Interviewer: What is the target, and where does the antibody sit?

Designer: It is UPF0201 protein Saci_1285 from Sulfolobus acidocaldarius. The antibody Fv sits across helices and neighbouring loops that mix hydrophobic and charged side chains. All structures and binding effects here are computed, not measured.

Interviewer: The target sequence is: MTRVIVEAVVKPSEDKDKVINAIRNFFDFDKIREEEHGMEKLLIAESNSLTSLLKLHRLLREQRILDAARKYLMKSIVGSRITFMLNKQVAAIGKLSFIDKEHESPLGPIKVTIDYKDPVIVVDWLTPKTAKGVPLWENAIPPEE

The starting Fv is: VH: QVQLQESGPGLVKPSETLSLTCTVSGFSINDGYWHWVRQAPGKGLEWLGVILGGGYKRYNTPFTSRLTISVDTSKNQFSLKLSSVTAADTAVYYCARDDSSDDIHWGQGTLVTVSS VL: EIVLTQSPDFQSVTPKEKVTITCRASQSINVAVHWYQQKPDQSPKLLIKHNSILESGIPSRFSGSGSGTDFTLTINSLEAEDAATYYCQQDYGLRWTFGQGTKLEIK

The two are predicted to dock like this:
Amino acid sequence: MTRVIVEAVVKPSEDKDKVINAIRNFFDFDKIREEEHGMEKLLIAESNSLTSLLKLHRLLREQRILDAARKYLMKSIVGSRITFMLNKQVAAIGKLSFIDKEHESPLGPIKVTIDYKDPVIVVDWLTPKTAKGVPLWENAIPPEE
Amino acid sequence: QVQLQESGPGLVKPSETLSLTCTVSGFSINDGYWHWVRQAPGKGLEWLGVILGGGYKRYNTPFTSRLTISVDTSKNQFSLKLSSVTAADTAVYYCARDDSSDDIHWGQGTLVTVSS
Amino acid sequence: EIVLTQSPDFQSVTPKEKVTITCRASQSINVAVHWYQQKPDQSPKLLIKHNSILESGIPSRFSGSGSGTDFTLTINSLEAEDAATYYCQQDYGLRWTFGQGTKLEIK
Repeated sequence: MTRVIVEAVVKPSEDKDKVINAIRNFFDFDKIREEEHGMEKLLIAESNSLTSLLKLHRLLREQRILDAARKYLMKSIVGSRITFMLNKQVAAIGKLSFIDKEHESPLGPIKVTIDYKDPVIVVDWLTPKTAKGVPLWENAIPPEE
Repeated sequence: QVQLQESGPGLVKPSETLSLTCTVSGFSINDGYWHWVRQAPGKGLEWLGVILGGGYKRYNTPFTSRLTISVDTSKNQFSLKLSSVTAADTAVYYCARDDSSDDIHWGQGTLVTVSS
Repeated sequence: EIVLTQSPDFQSVTPKEKVTITCRASQSINVAVHWYQQKPDQSPKLLIKHNSILESGIPSRFSGSGSGTDFTLTINSLEAEDAATYYCQQDYGLRWTFGQGTKLEIK
């Protein structure tokens, strides 16, 4: 089943709406909910469609970070699941910055989880291989599952 | 420097299981895509399958019922098992690594003969 | 599933001549090919990746070109050491596909 989940912590010092907007800059979620985690809130945004990632798809090309992003996505594959993290402050200004460790995003990262039966199809759609900076292919959005 | 070394029995009897291990140095098994390829005497290269460190794997269609590829992250190794072998499975078996940048490395290959 | 068809299967060539080996893919929309040289009892040696990028240490007489479904490996001035079998390969979807090979001999 196709599922996209984006999670971000809202620290006590942060404006929840700004964190929601940081998520919305790259992810067109269908619903969002909150969980209380001590003194913090966890935002959980969800969609059942890869169309929710069309902004991400565009940003990856505009920033010309396809090669770097592909390495993060491929390395993350476990079973049918892709997991990666983005710098929250960079997302807030409409840009993408992939990170390896949570502390690279001082107020916590944005965590993205994508479930798809064959996750390599999603990676090849979002992040094609490049030669001399030019994508070697451009796939249509993968079919719904 | 990436090095891949195939190991295992060079002779396997028909109907038994061919079992090979590839020992990896220079990279963690979690960093790359780990392939098995074989080449029968006088024939071309035949891809068998791939595994990632997280367990995601893909097999060439003719082998899906007989082939198992697995990872052992504690030993930095990946392995091949091919069941119910016949003389047609006699080949040099290679392990290989690639990644998203197509940084491709091959092992030396090991000959496995299937014979009574 | 992508099939790669090489042509010719075999070629006997005079030293110093230009050699062209072709590789045709069954699909056009995501093909980037690599070229390998293989000598007897050796592992395949990567020559060119992504159609045209020459690997470090490979002589400049080797070049690659093509797009879509048709790809070529060119040896501009053949040397005796170039006698080998040549394979094209692609790796879309983490599947490796090899052409059937082209054996190159020196006359």

Numbering is sequential along each chain. Binder residues carry VH or VL, and all others are the target's. What does VL G93->H do?

Designer: It ranks far better and is carried forward. Glycine at this CDR-L3 position only grazes V120 and D124. Histidine rests against I121 and D124 and hydrogen bonds to D124, with a backbone bond as well. It probably helps by filling vacant space with a ring that also suits an acidic neighbour.

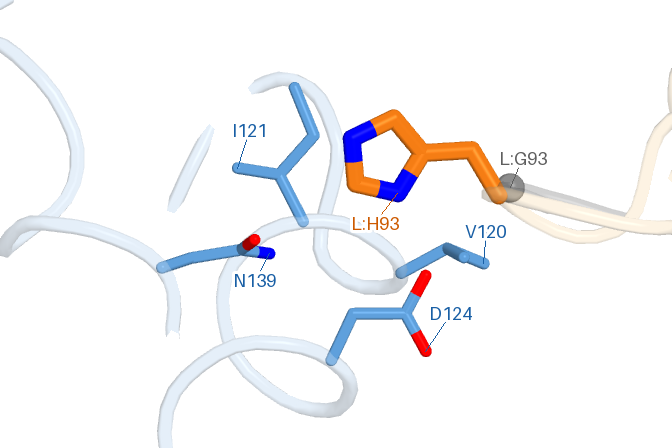
VL G93->H near V120, I121, D124 and N139, with the old side chain gray, the new one orange and target residues blue. In every panel, a dashed line is a polar contact in that particular model; the text goes by what most predictions agree on, which may be fewer bonds.

Interviewer: What about VH N30->E + VH D102->R + VL D91->W + VL Y92->H?

Designer: That candidate is predicted to bind far worse. VH D102 in CDR-H3 and VL D91 in CDR-L3 lose their salt bridges to K129: the arginine merely brushes that loop, while tryptophan lies against the lysine. VL H92 keeps the W137 contact but loses the hydrogen bond to N139. VH position 30 has no steady contact either way. Removing negative charge around K129 is a plausible cause, despite a new bridge from VH D98, but no substitution can be singled out.

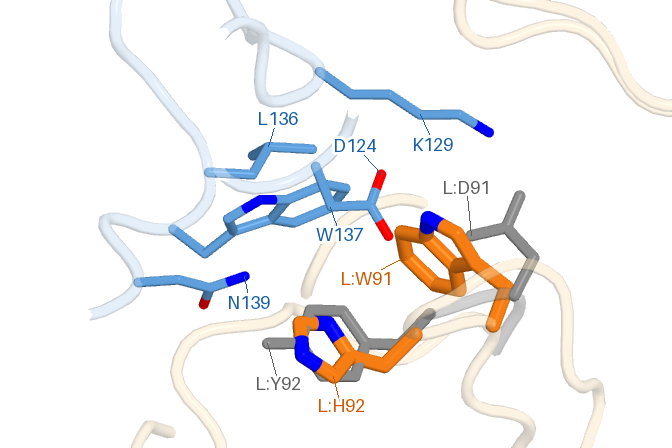
VL Y92->H + VL D91->W with target residues D124, K129, L136, W137 and N139.

Interviewer: And VH G54->N, in CDR-H2?

Designer: It ranks about the same and is not kept. Where glycine skims I77 and V78, asparagine hydrogen bonds to the backbone of K75 and I77. However, VH Y56 loses its contacts with D118 and P119, which may offset the gain.

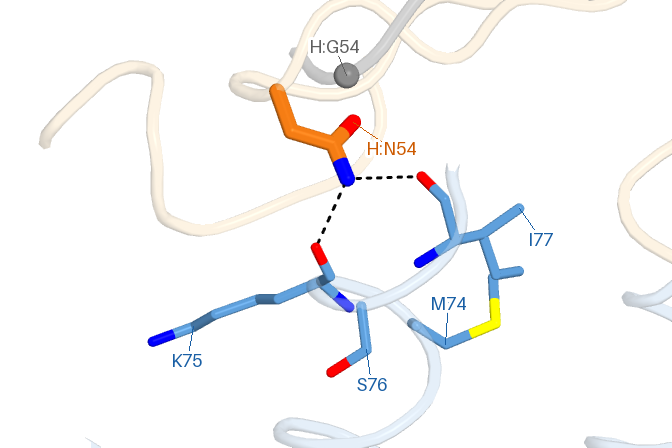
VH G54->N beside target residues M74, K75, S76 and I77.

Interviewer: How does VL L94->W fare?

Designer: It ranks far worse. This CDR-L3 leucine nestles against M74 and V120. Tryptophan keeps V120 but leaves M74, reaching V123 and hydrogen bonding to D124. Meanwhile VL H93 loses I121, and VL Y92 loses its bond to N139. The larger ring seems to make its contacts at its neighbours' expense.

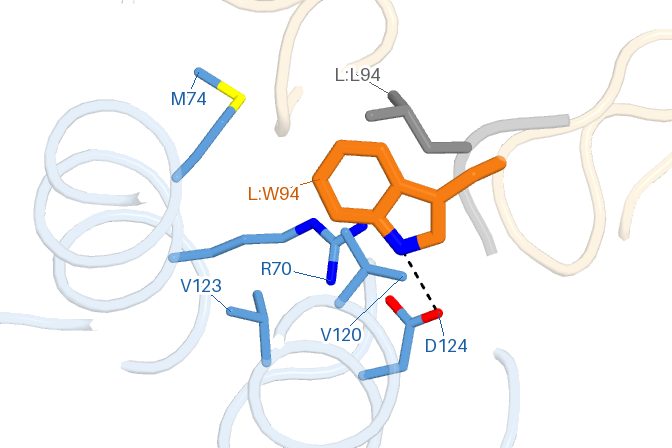
VL L94->W with target residues R70, M74, V120, V123 and D124.

Interviewer: What happens with VH R58->M?

Designer: Predicted binding hardly changes, and arginine stays. Its salt bridge from CDR-H2 to D118 disappears, and methionine finds no steady partner. That bridge apparently contributes little, as is common when water competes for the charges.

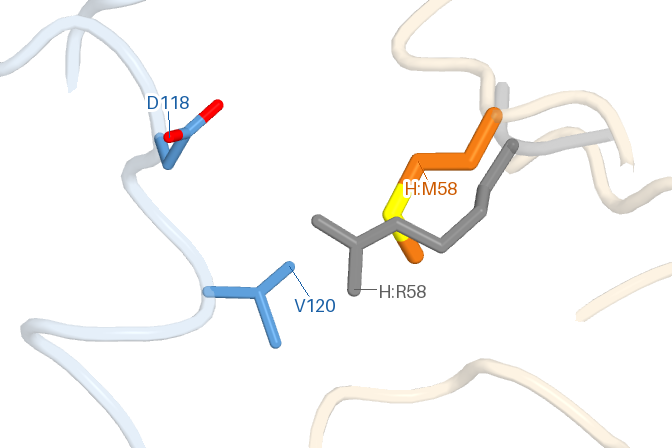
VH R58->M near target residues D118 and V120.

Interviewer: And VH Y33->A, in CDR-H1?

Designer: It ranks level with the best design so far, which stands. Tyrosine leans on M74, whereas alanine makes no lasting contact, so the ring looks dispensable. Elsewhere, K129 trades its bridge with VH D102 for one with VH D98.

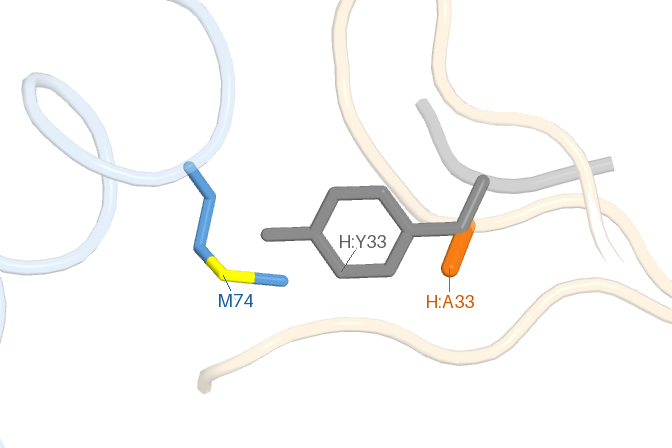
VH Y33->A beside target residue M74.

Interviewer: What comes of VH G54->K + VL A32->K + VL I53->W + VL Y92->S?

Designer: The combination ranks far worse. VL S92 loses the tyrosine's contacts with W137 and N139, and neighbouring VL H93 loses its backbone bond to D124. VL W53 in CDR-L2 turns a glancing contact into packing against A131 and K132. VL K32 still meets L136, and VH K54 remains peripheral. A loosened CDR-L3 or the added positive charge could be responsible, but the effects cannot be separated.

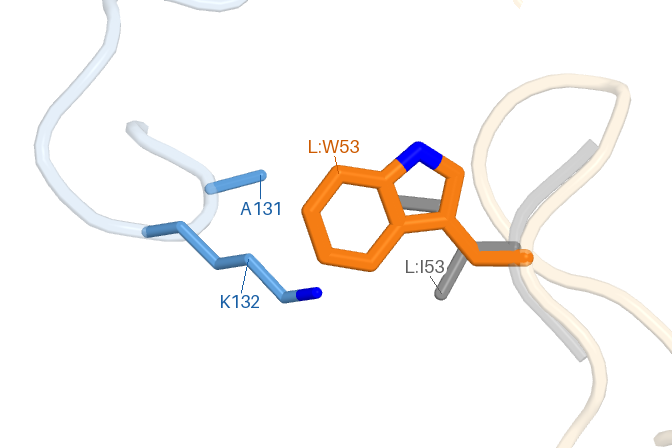
VL I53->W near target residues A131 and K132, with the old binder laid onto the new pose.

Interviewer: What about VL A32->P alone?

Designer: It is predicted to bind better and becomes the best design so far. Both alanine and proline contact L136 from CDR-L1. Proline restricts the backbone and may steady the loop against that hydrophobic side chain. Elsewhere, VH D98 gains a bridge to K129 and VL Y92 loses W137, among other shifts, so the contacts give no clear explanation.

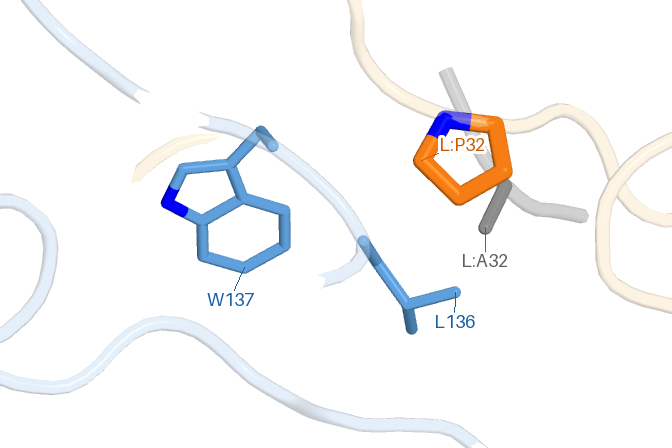
VL A32->P beside target residues L136 and W137.

Interviewer: And VH G54->N + VH S100->D + VH S101->Y + VL I29->V?

Designer: This candidate ranks slightly better, and all four substitutions are carried forward. In CDR-H3, VH D100 exchanges serine's hydrogen bonds with D67 and T130 for a salt bridge to R70, while VH Y101 replaces a hydrogen bond to D67 with packing. VH N54 bonds to the K75 backbone, and VL V29 just reaches N139. Pairing an acid with R70 is chemically sensible, but the credit belongs to the group, and VH G54->N alone is neutral in the earlier background.

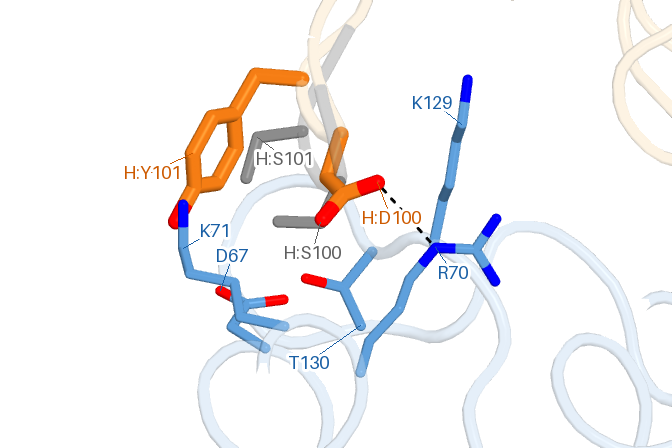
VH S100->D + VH S101->Y with target residues D67, R70, K71, K129 and T130.

Interviewer: What does VH G53->S do?

Designer: The ranking is essentially unchanged, so glycine remains. Neither residue engages the target from this CDR-H2 position. New hydrogen bonds from VL N30 may balance contacts that VH loses with M74, V120 and K129.

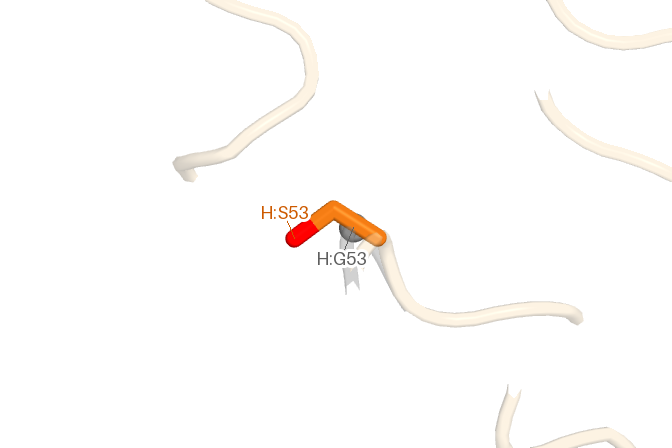
VH G53->S, with no target residue close enough to draw.

Interviewer: And VL V31->G?

Designer: It is predicted to bind worse. The CDR-L1 valine sits against W137, which glycine scarcely reaches. Lost hydrophobic contact, perhaps with a floppier loop, is the likely cost, and new polar contacts elsewhere do not appear to repay it.

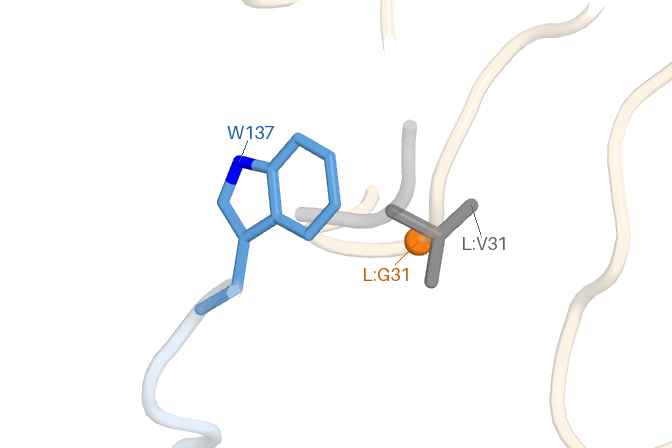
VL V31->G beside target residue W137.

Interviewer: How about VH D98->Y, in CDR-H3?

Designer: It ranks about equally, and aspartate is retained. The salt bridge to K129 gives way to a faint contact. VH D102 and VL D91 still pair with that lysine, which may make this acid redundant.

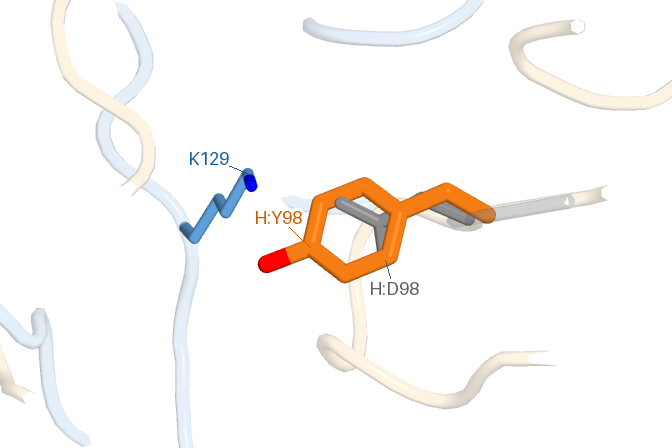
VH D98->Y beside target residue K129.

Interviewer: What happens with VL N30->M?

Designer: Predicted binding is similar, so it is not adopted. The CDR-L1 asparagine only skirts the loop from L136 to N139. Methionine settles against E138, but VH D98 loses its bridge to K129 and VH Y101 its packing with D67, possibly cancelling any benefit.

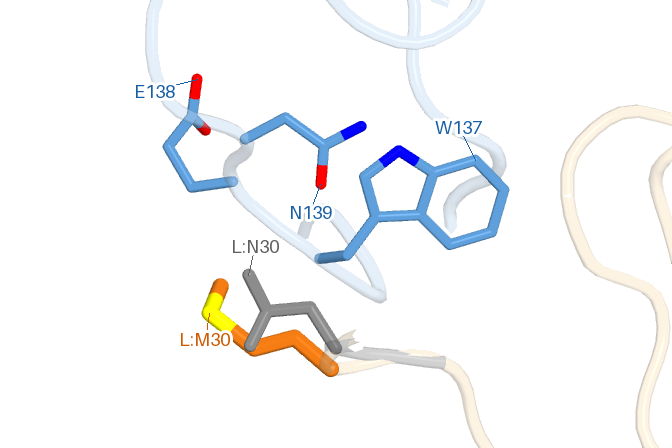
VL N30->M near target residues W137, E138 and N139.

Interviewer: And VH W34->D?

Designer: It ranks much the same, and tryptophan stays. Neither residue has a steady target contact from this CDR-H1 position. A tryptophan here usually supports the antibody's own core, so an unchanged rank does not show that the fold tolerates a charge.

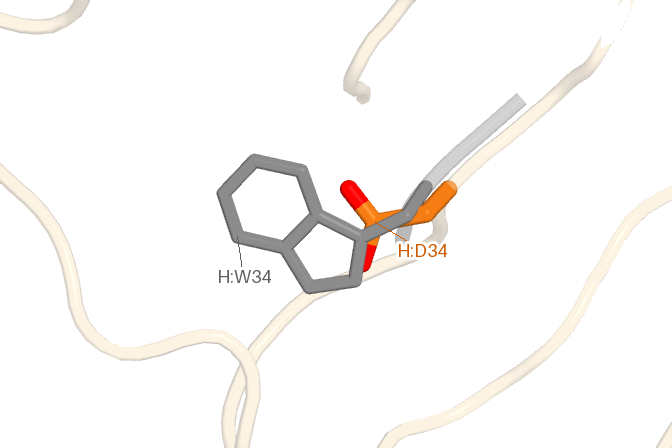
VH W34->D, with no target residue near enough to show.

Interviewer: What about VL N30->Y?

Designer: It ranks alongside the best design so far without replacing it. Like asparagine, tyrosine only brushes L136 and W137, so its ring seems to find no useful seat. The VH D98 bridge to K129 drops out at no evident cost.

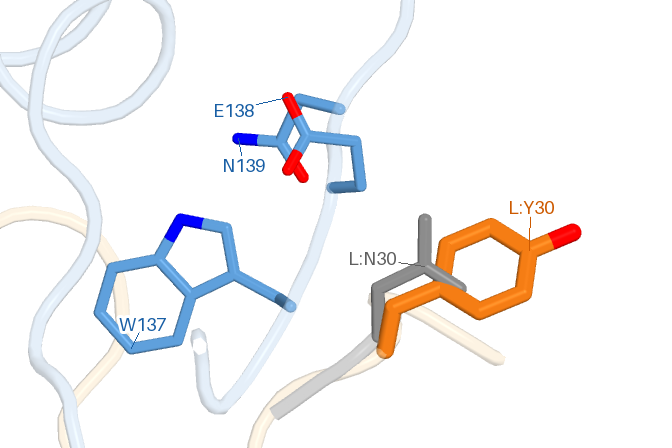
VL N30->Y near target residues W137, E138 and N139.

Interviewer: Which design is best overall?

Designer: The one carrying VH G54->N + VH S100->D + VH S101->Y + VL I29->V + VL A32->P + VL G93->H. It ranks far better than the start, and its interface is predicted with confidence.

Its sequence is: VH: QVQLQESGPGLVKPSETLSLTCTVSGFSINDGYWHWVRQAPGKGLEWLGVILGNGYKRYNTPFTSRLTISVDTSKNQFSLKLSSVTAADTAVYYCARDDDYDDIHWGQGTLVTVSS VL: EIVLTQSPDFQSVTPKEKVTITCRASQSVNVPVHWYQQKPDQSPKLLIKHNSILESGIPSRFSGSGSGTDFTLTINSLEAEDAATYYCQQDYHLRWTFGQGTKLEIK

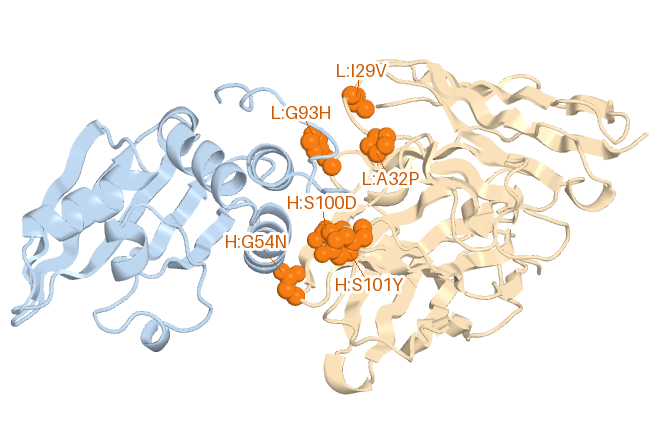
The whole final complex, with the target pale blue, the binder pale orange and side chains that differ from the start as orange spheres.

Interviewer: What does this target want from a binder?

Designer: The predictions most clearly favor histidine at VL 93 against I121 and D124, with leucine rather than tryptophan at VL 94 against M74 and V120. They also favor compact nonpolar side chains in CDR-L1: valine at VL 31 for W137 and proline at VL 32 for L136.

Less certainly, because the evidence comes from combined substitutions, they favor acids at VL 91 and VH 102 around K129, and tyrosine at VL 92. There is a slight preference for the group containing VH N54, VH D100, VH Y101 and VL V29. VH 33, VH 58, VH 98 and VL 30 tolerate the replacements tried. The changes to avoid, on these predictions, are crowding VL 94, removing the side chain at VL 31, and stripping several acids from around K129 at once.